The site on this C-type lectin domain-containing protein from Salmonidae posed a problem of mixed chemistry: a binder had to cover an exposed hydrophobic stretch of helix and loop while accommodating the polar and charged groups around it. All structures and binding outcomes here were computed, and none was tested by experiment.

Target sequence: MTMLTSLLLLSAAFALGDANSLLEEDLCPSGWTKYGSRCLMFVKTTRSWPEAERYCVSLGDQLVSVPNVVKYLGANLASVHSSEEDQFLQTLVLVKTVGFPPTWIGGFYSVKDRQWFWSDGYDFDHQNWAEGRPGAGARETCLHINFGGQKRWNNALCGRSFPSVCSLRLLPLRQTIH

Starting binder, a three-helix minibinder of 68 residues: MEDEIKKFAKKIKGFSIEEIEQQIKMAKKLMKETEDPEMLEELALYLKLLKEELKLMKEKEKKEKKEE

Backbone model:
């Protein structure tokens, strides 16, 4: 009885672990690369910052509308929250382009509020500005990566055409292990 | 593919040893996180070239230390 009960408990624990593992293997859609609770996609087609943001949102809207994809919460131009994430994006772009093209991400400056925001609404809690940046130009209110020799952040005119990185948010069910 | 190898090799030669080690870490992380076959092929090529350059740079560093 005790040994059989122990085997049943181990089997149940294994099945729960397998179920949790399956729930935590939130696969990104084809063409997207996972990073934490988000999926990233490099968009090679160059666009202005507002057009790139609209494109990312449109991709997310298509995915959220699919009945079997309840775990996707929408998409925006990517936000960046750590040095590791900066390097991950840079390597993603490097592999996709074999280079360091200036590339839009989701940062924008509110002249009225005199502060930077991410278009996805996450906190602007990390910075990686190139030396001497952000510049003082009142109209340079959009953020791109791969600026200068350091390949860091710059503020630029939002009408410039660059490739971009979209970020798709996943449902936070993956946080159950922690 | 030959042009692509040349382009990657050129970019890699601009890296320090520390930058190459970080790129190897990031390339491996990307390979783990993507299912795109084309991207996996590109990452495998990039990773191979990084490891080859790292080996050359460490051999050069070791040789320079002996000459001191």
């Amino acid at each position: 009885m005790t040994m059989l009960t122990s085997l049943l408990l181990l089997s149940a624990a294994f099945a729960l672990g397998d179920a949790n593992s399956l729930l935590e293997e939130d696969l990104c859609p084809s063409g997207w690369t996972k990073y934490g609770s988000r999926c990233l996609m490099f968009v090679k087609t160059t666009r202005s910052w507002p057009e790139a943001e609209r494109y990312c949102v449109s991709l997310g809207d298509q995915l959220v509308s699919v009945p079997n994809v309840v775990k996707y919460l929408g998409a925006n131009l990517a936000s960046v929250h750590s040095s590791e994430e900066d390097q991950f994006l840079q390597t993603l772009v490097l592999v996709k382009t074999v280079g360091f093209p200036p590339t839009w991400i989701g940062g924008f400056y509110s002249v009225k509020d005199r502060q930077w925001f991410w278009s996805d609404g996450y906190d602007f809690d990390h910075q990686n500005w190139a030396e001497g940046r952000p510049g003082a130009g009142a109209r340079e209110t959009c953020l791109h990566i791969n600026f200068g020799g350091q390949k860091r952040w710059n503020n630029a005119l939002c009408g410039r055409s660059f490739p971009s990185v979209c970020s798709l948010r996943l449902l936070p069910l993956r946080q159950t292990i922690h | 593919m030959e042009d692509e190898i040349k382009k990657f090799a050129k970019k890699i030669k601009g890296f320090s040893i520390e930058e190459i080690e970080q790129q190897i870490k990031m390339a491996k992380k990307l390979m783990k996180e993507t299912e795109d076959p084309e991207m996996l092929e590109e990452l495998a090529l990039y990773l191979k070239l990084l490891k080859e350059e790292l080996k050359l740079m460490k051999e050069k560093e070791k040789k320079e230390k002996k000459e001191e």

At the start, the binder's first helix and following loop lay against the target's Val95, Val98 and Phe100. Its second helix crossed the target's Gln87, Phe88, Thr91 and Leu92, and its third met Leu92 and Leu94 to Lys96.

## Round 1: M39F

With M39F, the binder was predicted to hold the target far better than the starting design did. Met39, in the binder's third helix, had rested against the target's Leu92 and Lys96. Phenylalanine kept both and added Val95, so the broad ring probably covered this hydrophobic patch more fully, outweighing a lost salt bridge from binder Asp36 to Lys96. This variant became the current lead.

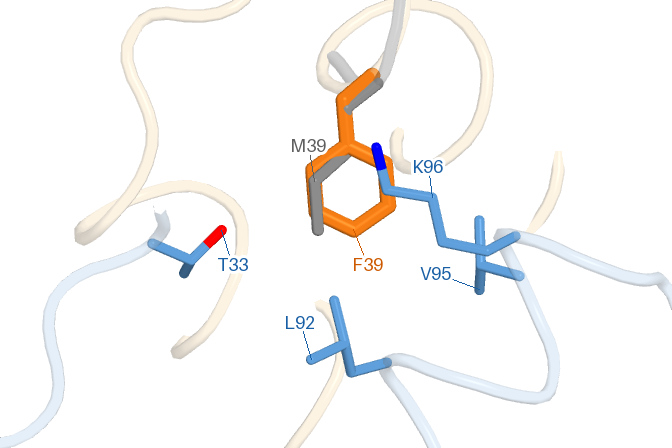
M39F, with the old side chain in gray, the new one in orange, and target Thr33, Leu92, Val95 and Lys96 in blue. Only one of the repeated predictions is pictured each time, with dashes for its possible hydrogen bonds; the description keeps to bonds found in a majority of the models.

## Round 2: M26F/F39L/L43F

The predicted outcome for M26F/F39L/L43F, compared with the current lead, was a large loss. No reliable binding geometry emerged. Binder Met26 had contacted the target's Gln87, Phe88 and Thr91, while Phe39 and Leu43 shared target Val95. All three replacements were hydrophobic, which suggested that shape mattered too, though no single edit could be blamed.

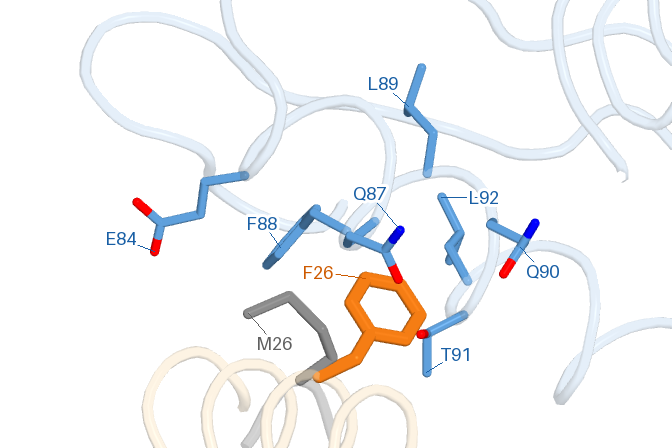
M26F, with the variant laid onto the earlier design's pose, near target Gln87, Phe88 and Thr91.

## Round 3: M26I

Versus the current lead, M26I was expected to be much the weaker binder. In the second helix, isoleucine touched the same target residues as methionine (Gln87, Phe88 and Thr91), so the contacts did not explain the drop. Perhaps its branched side chain fitted less snugly than a flexible, unbranched one.

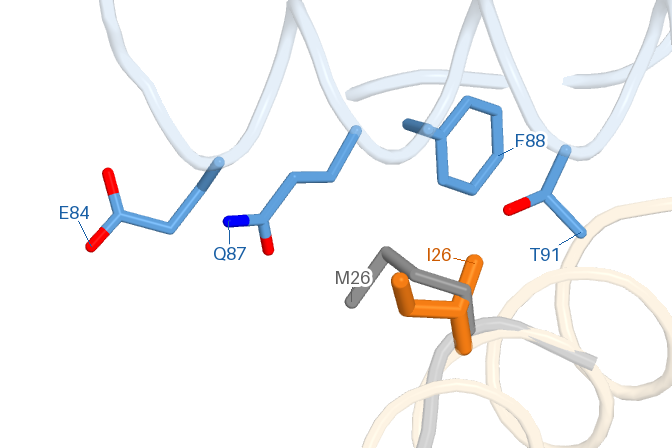
M26I beside target Glu84, Gln87, Phe88 and Thr91.

## Round 4: F15L

The F15L variant showed sharply reduced binding in the prediction. Phe15, in the loop after the binder's first helix, had leaned on target Phe100, whereas leucine found no lasting partner. The Asp36 salt bridge to target Lys96 returned, but apparently could not make up for the missing aromatic pairing.

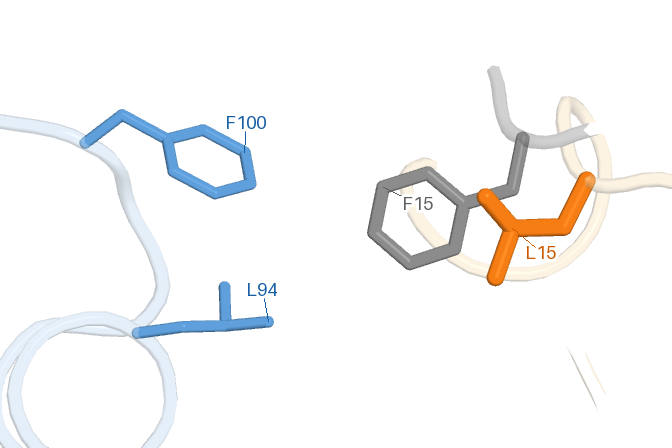
F15L beside target Leu94 and Phe100.

## Round 5: L43K

As a result of L43K, predicted affinity fell steeply. Leu43, in the third helix, had sat against target Val95, and with lysine the complex could not be modelled with confidence. Burying a charge against a valine would be costly, a likely reason for the loss.

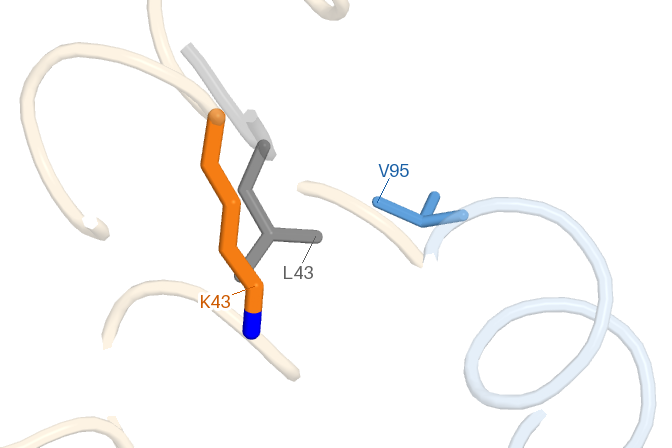
L43K, with the variant laid onto the earlier design's pose, near target Val95.

## Round 6: E33Q

The E33Q variant was predicted to bind better. At the end of the binder's second helix, glutamine kept the glutamate's backbone hydrogen bond and packing with target Lys34, and also reached Phe88. A neutral amide may be easier to settle beside that ring than a carboxylate.

Elsewhere, binder Gln22 and Gln23 gained hydrogen bonds to target Gln90, while binder Phe8 traded target Val95 for Leu94 and Tyr46 let go of Leu94. The edit was carried forward alongside M39F.

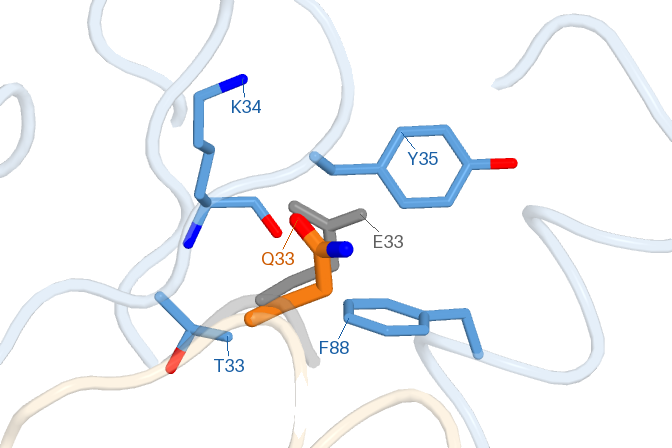
E33Q beside target Thr33, Lys34, Tyr35 and Phe88.

## Round 7: Y46F

For Y46F, the computed outcome against the current lead was a wash. In the third helix, phenylalanine kept the tyrosine's contact with target Val95 and added Leu94, while binder Gln22 lost its bond to target Gln90. The hydroxyl seemed dispensable, but the lead kept Tyr46.

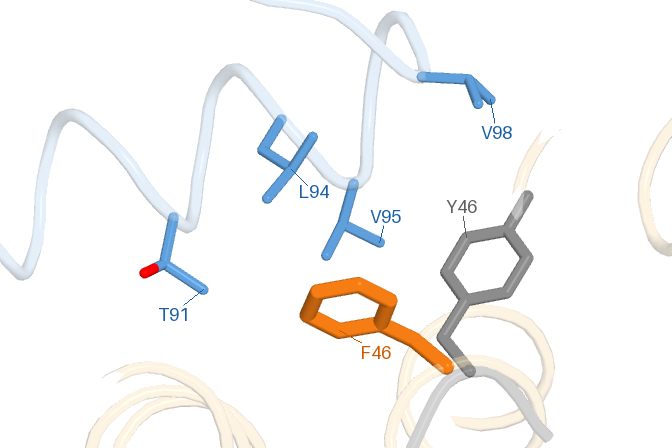
Y46F beside target Thr91, Leu94, Val95 and Val98.

## Round 8: F8Y

Next to the current lead, F8Y was probably the weaker binder, going by the model. Either ring in the first helix touched target Leu94 and Val98, but binder Phe15 now lost Leu94, and both hydrogen bonds to target Gln90 disappeared. A hydroxyl in these nonpolar surroundings may have nudged the binder out of place.

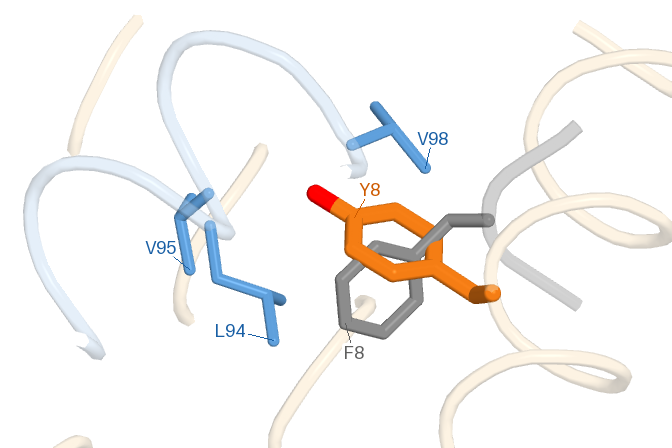
F8Y beside target Leu94, Val95 and Val98.

## Round 9: F39W

The F39W variant showed essentially unchanged predicted binding. Tryptophan covered the target's Leu92, Val95 and Lys96, as phenylalanine had, and binder Glu35 no longer sat close to the like-charged target Asp26. There seemed to be room for a larger ring but no clear reward, and Phe39 stayed.

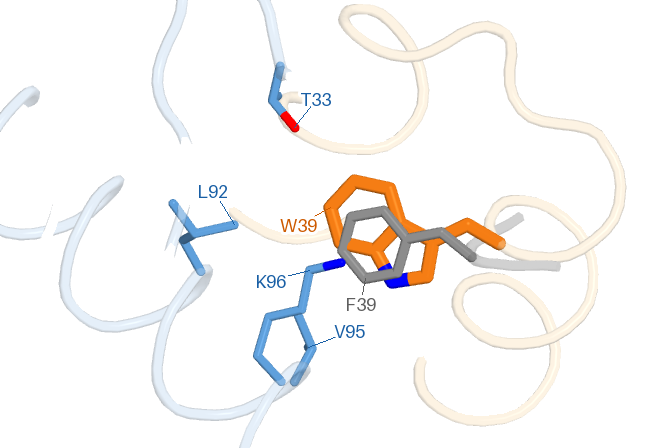
F39W beside target Thr33, Leu92, Val95 and Lys96.

## Round 10: E4R/Q23I/T34P

With E4R/Q23I/T34P, modelled affinity decreased. Binder Glu4 and Thr34 had only grazed the target. Arg4 now hydrogen-bonded to the backbone of target Val95 and Lys96, and Pro34 touched target Glu25.

However, Ile23 kept only the glutamine's contact with target Leu94, giving up hydrogen bonds to Gln90 and Thr91. Binder Gln33, next to the new proline, also lost its backbone bond to target Lys34. These losses may have outweighed the gains, but the edits could not be judged separately.

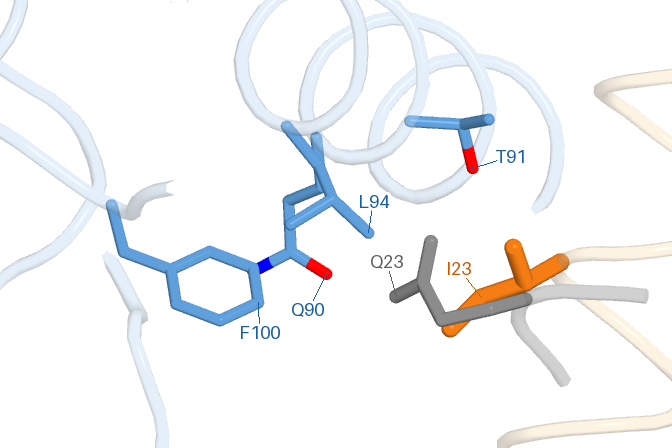
Q23I beside target Gln90, Thr91, Leu94 and Phe100.

## Round 11: F15V

The F15V variant was predicted to bind far worse than the current lead. Binder Phe15 had by now been touching both Leu94 and Phe100 of the target, and valine left no trustworthy model of the complex. Like leucine, it probably lacked the reach and flat face to span them.

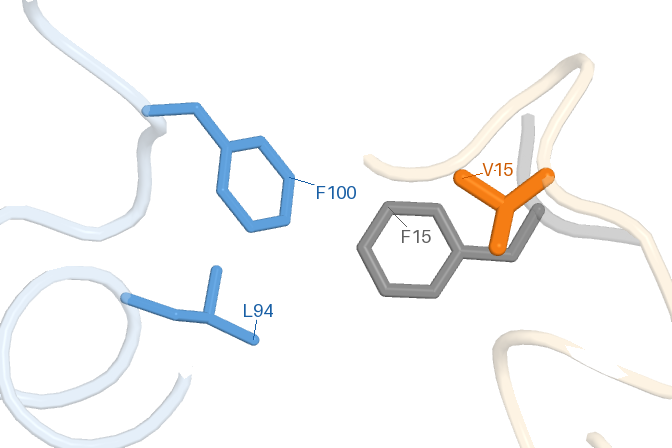
F15V, with the variant laid onto the earlier design's pose, near target Leu94 and Phe100.

## Round 12: Q22L/Q23N/E42R

The predicted result of Q22L/Q23N/E42R was a gain over the current lead. In the second helix, Leu22 still lay against target Gln87, and the shorter Asn23 kept the hydrogen bond to Thr91 but left Leu94. Neither bonded to target Gln90, suggesting that those bonds were expendable.

In the third helix, Arg42 just brushed target Val95, where glutamate had made no stable contact. Binder Met26 also picked up target Glu84, while Gln33 lost Phe88. The contacts gave no clear explanation and no edit could be singled out, but all three were carried forward.

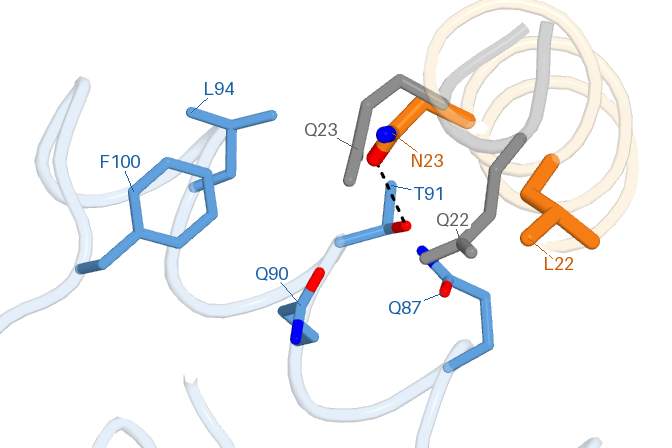
Q23N and Q22L beside target Gln87, Gln90, Thr91, Leu94 and Phe100.

## Round 13: E21M

Set against the current lead, E21M was expected to be an equally good binder. Neither side chain at this second-helix position engaged the target consistently, which probably explained the indifference. The lead kept Glu21.

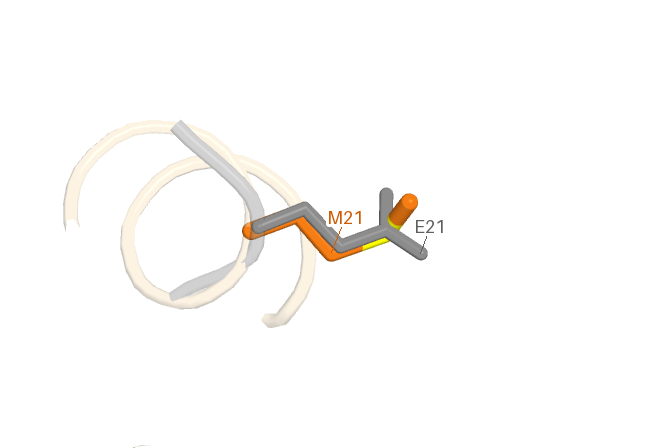
E21M, with no target residue close enough to be drawn.

## Round 14: F15Y/M26I/E59K

The F15Y/M26I/E59K variant showed greatly reduced binding in the model. Tyr15 abandoned the target's Leu94 and Phe100 and only skimmed Gln87 and Gln90. Ile26 lost target Glu84, and binder Lys29 lost both its salt bridge to Glu84 and its packing on Tyr35 and Phe88. Binder position 59 stayed clear of the target.

Since M26I had already fared badly alone, the tyrosine's share of the loss remained uncertain.

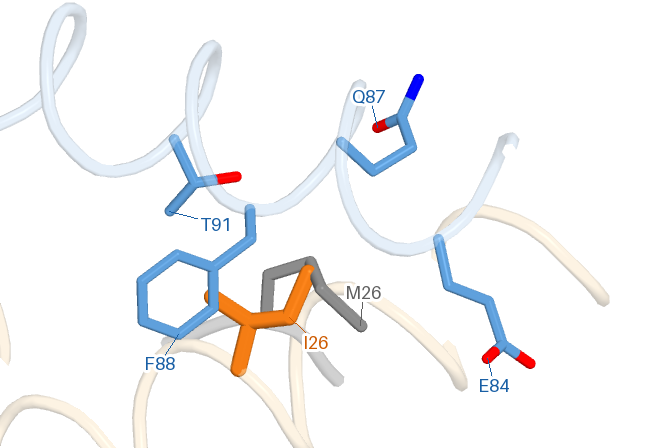
M26I beside target Glu84, Gln87, Phe88 and Thr91.

## Round 15: D3E

After D3E, predicted affinity held about level. Neither acid in the binder's first helix made a persistent contact with the target, and the charge was the same. The edit was not kept.

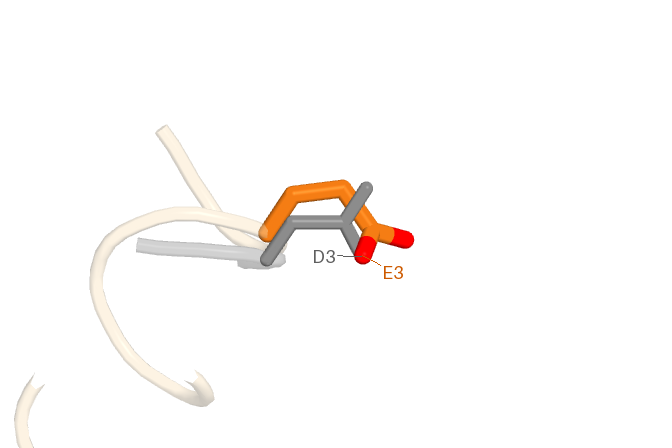
D3E, with no target residue close enough to be drawn.

## What the predictions favor

The best design was the lead from round 12, carrying Q22L/Q23N/E33Q/M39F/E42R. Its interface was modelled confidently, and it was predicted to bind far better than the start.

Final binder: MEDEIKKFAKKIKGFSIEEIELNIKMAKKLMKQTEDPEFLERLALYLKLLKEELKLMKEKEKKEKKEE

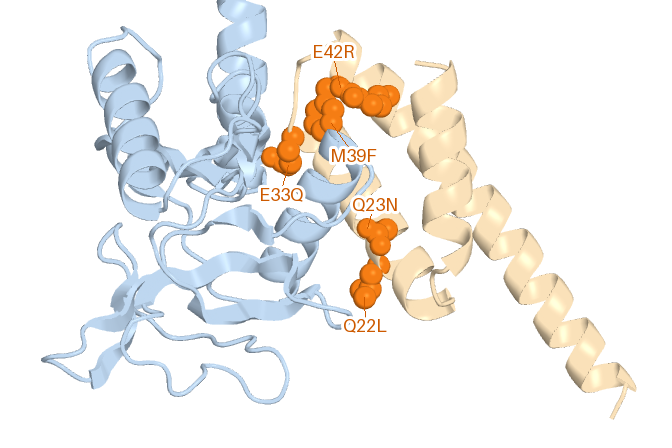
The whole final complex, with the target in pale blue, the binder in pale orange and the side chains that differ from the start as orange spheres.

The predictions favored closely fitted hydrophobic side chains on the binder: Phe15 against the target's Leu94 and Phe100, Phe8 against Leu94 and Val98, Met26 over Gln87, Phe88 and Thr91, and Leu43 on Val95. Binder position 39 did best with phenylalanine or tryptophan over target Leu92, Val95 and Lys96, and position 46 accepted tyrosine or phenylalanine.

At the polar margins, they favored neutral Gln33 beside target Lys34, and every lead kept an amide at binder position 23 bonded to target Thr91. Binder Lys29, paired with target Glu84, and Leu30, on Phe88, Thr91 and Leu92, also carried the interface but were never varied.

The predictions argued against smaller aliphatic residues at binder position 15, isoleucine at 26, lysine at 43 and tyrosine at 8, while the edits at 3 and 21, away from the target, offered nothing.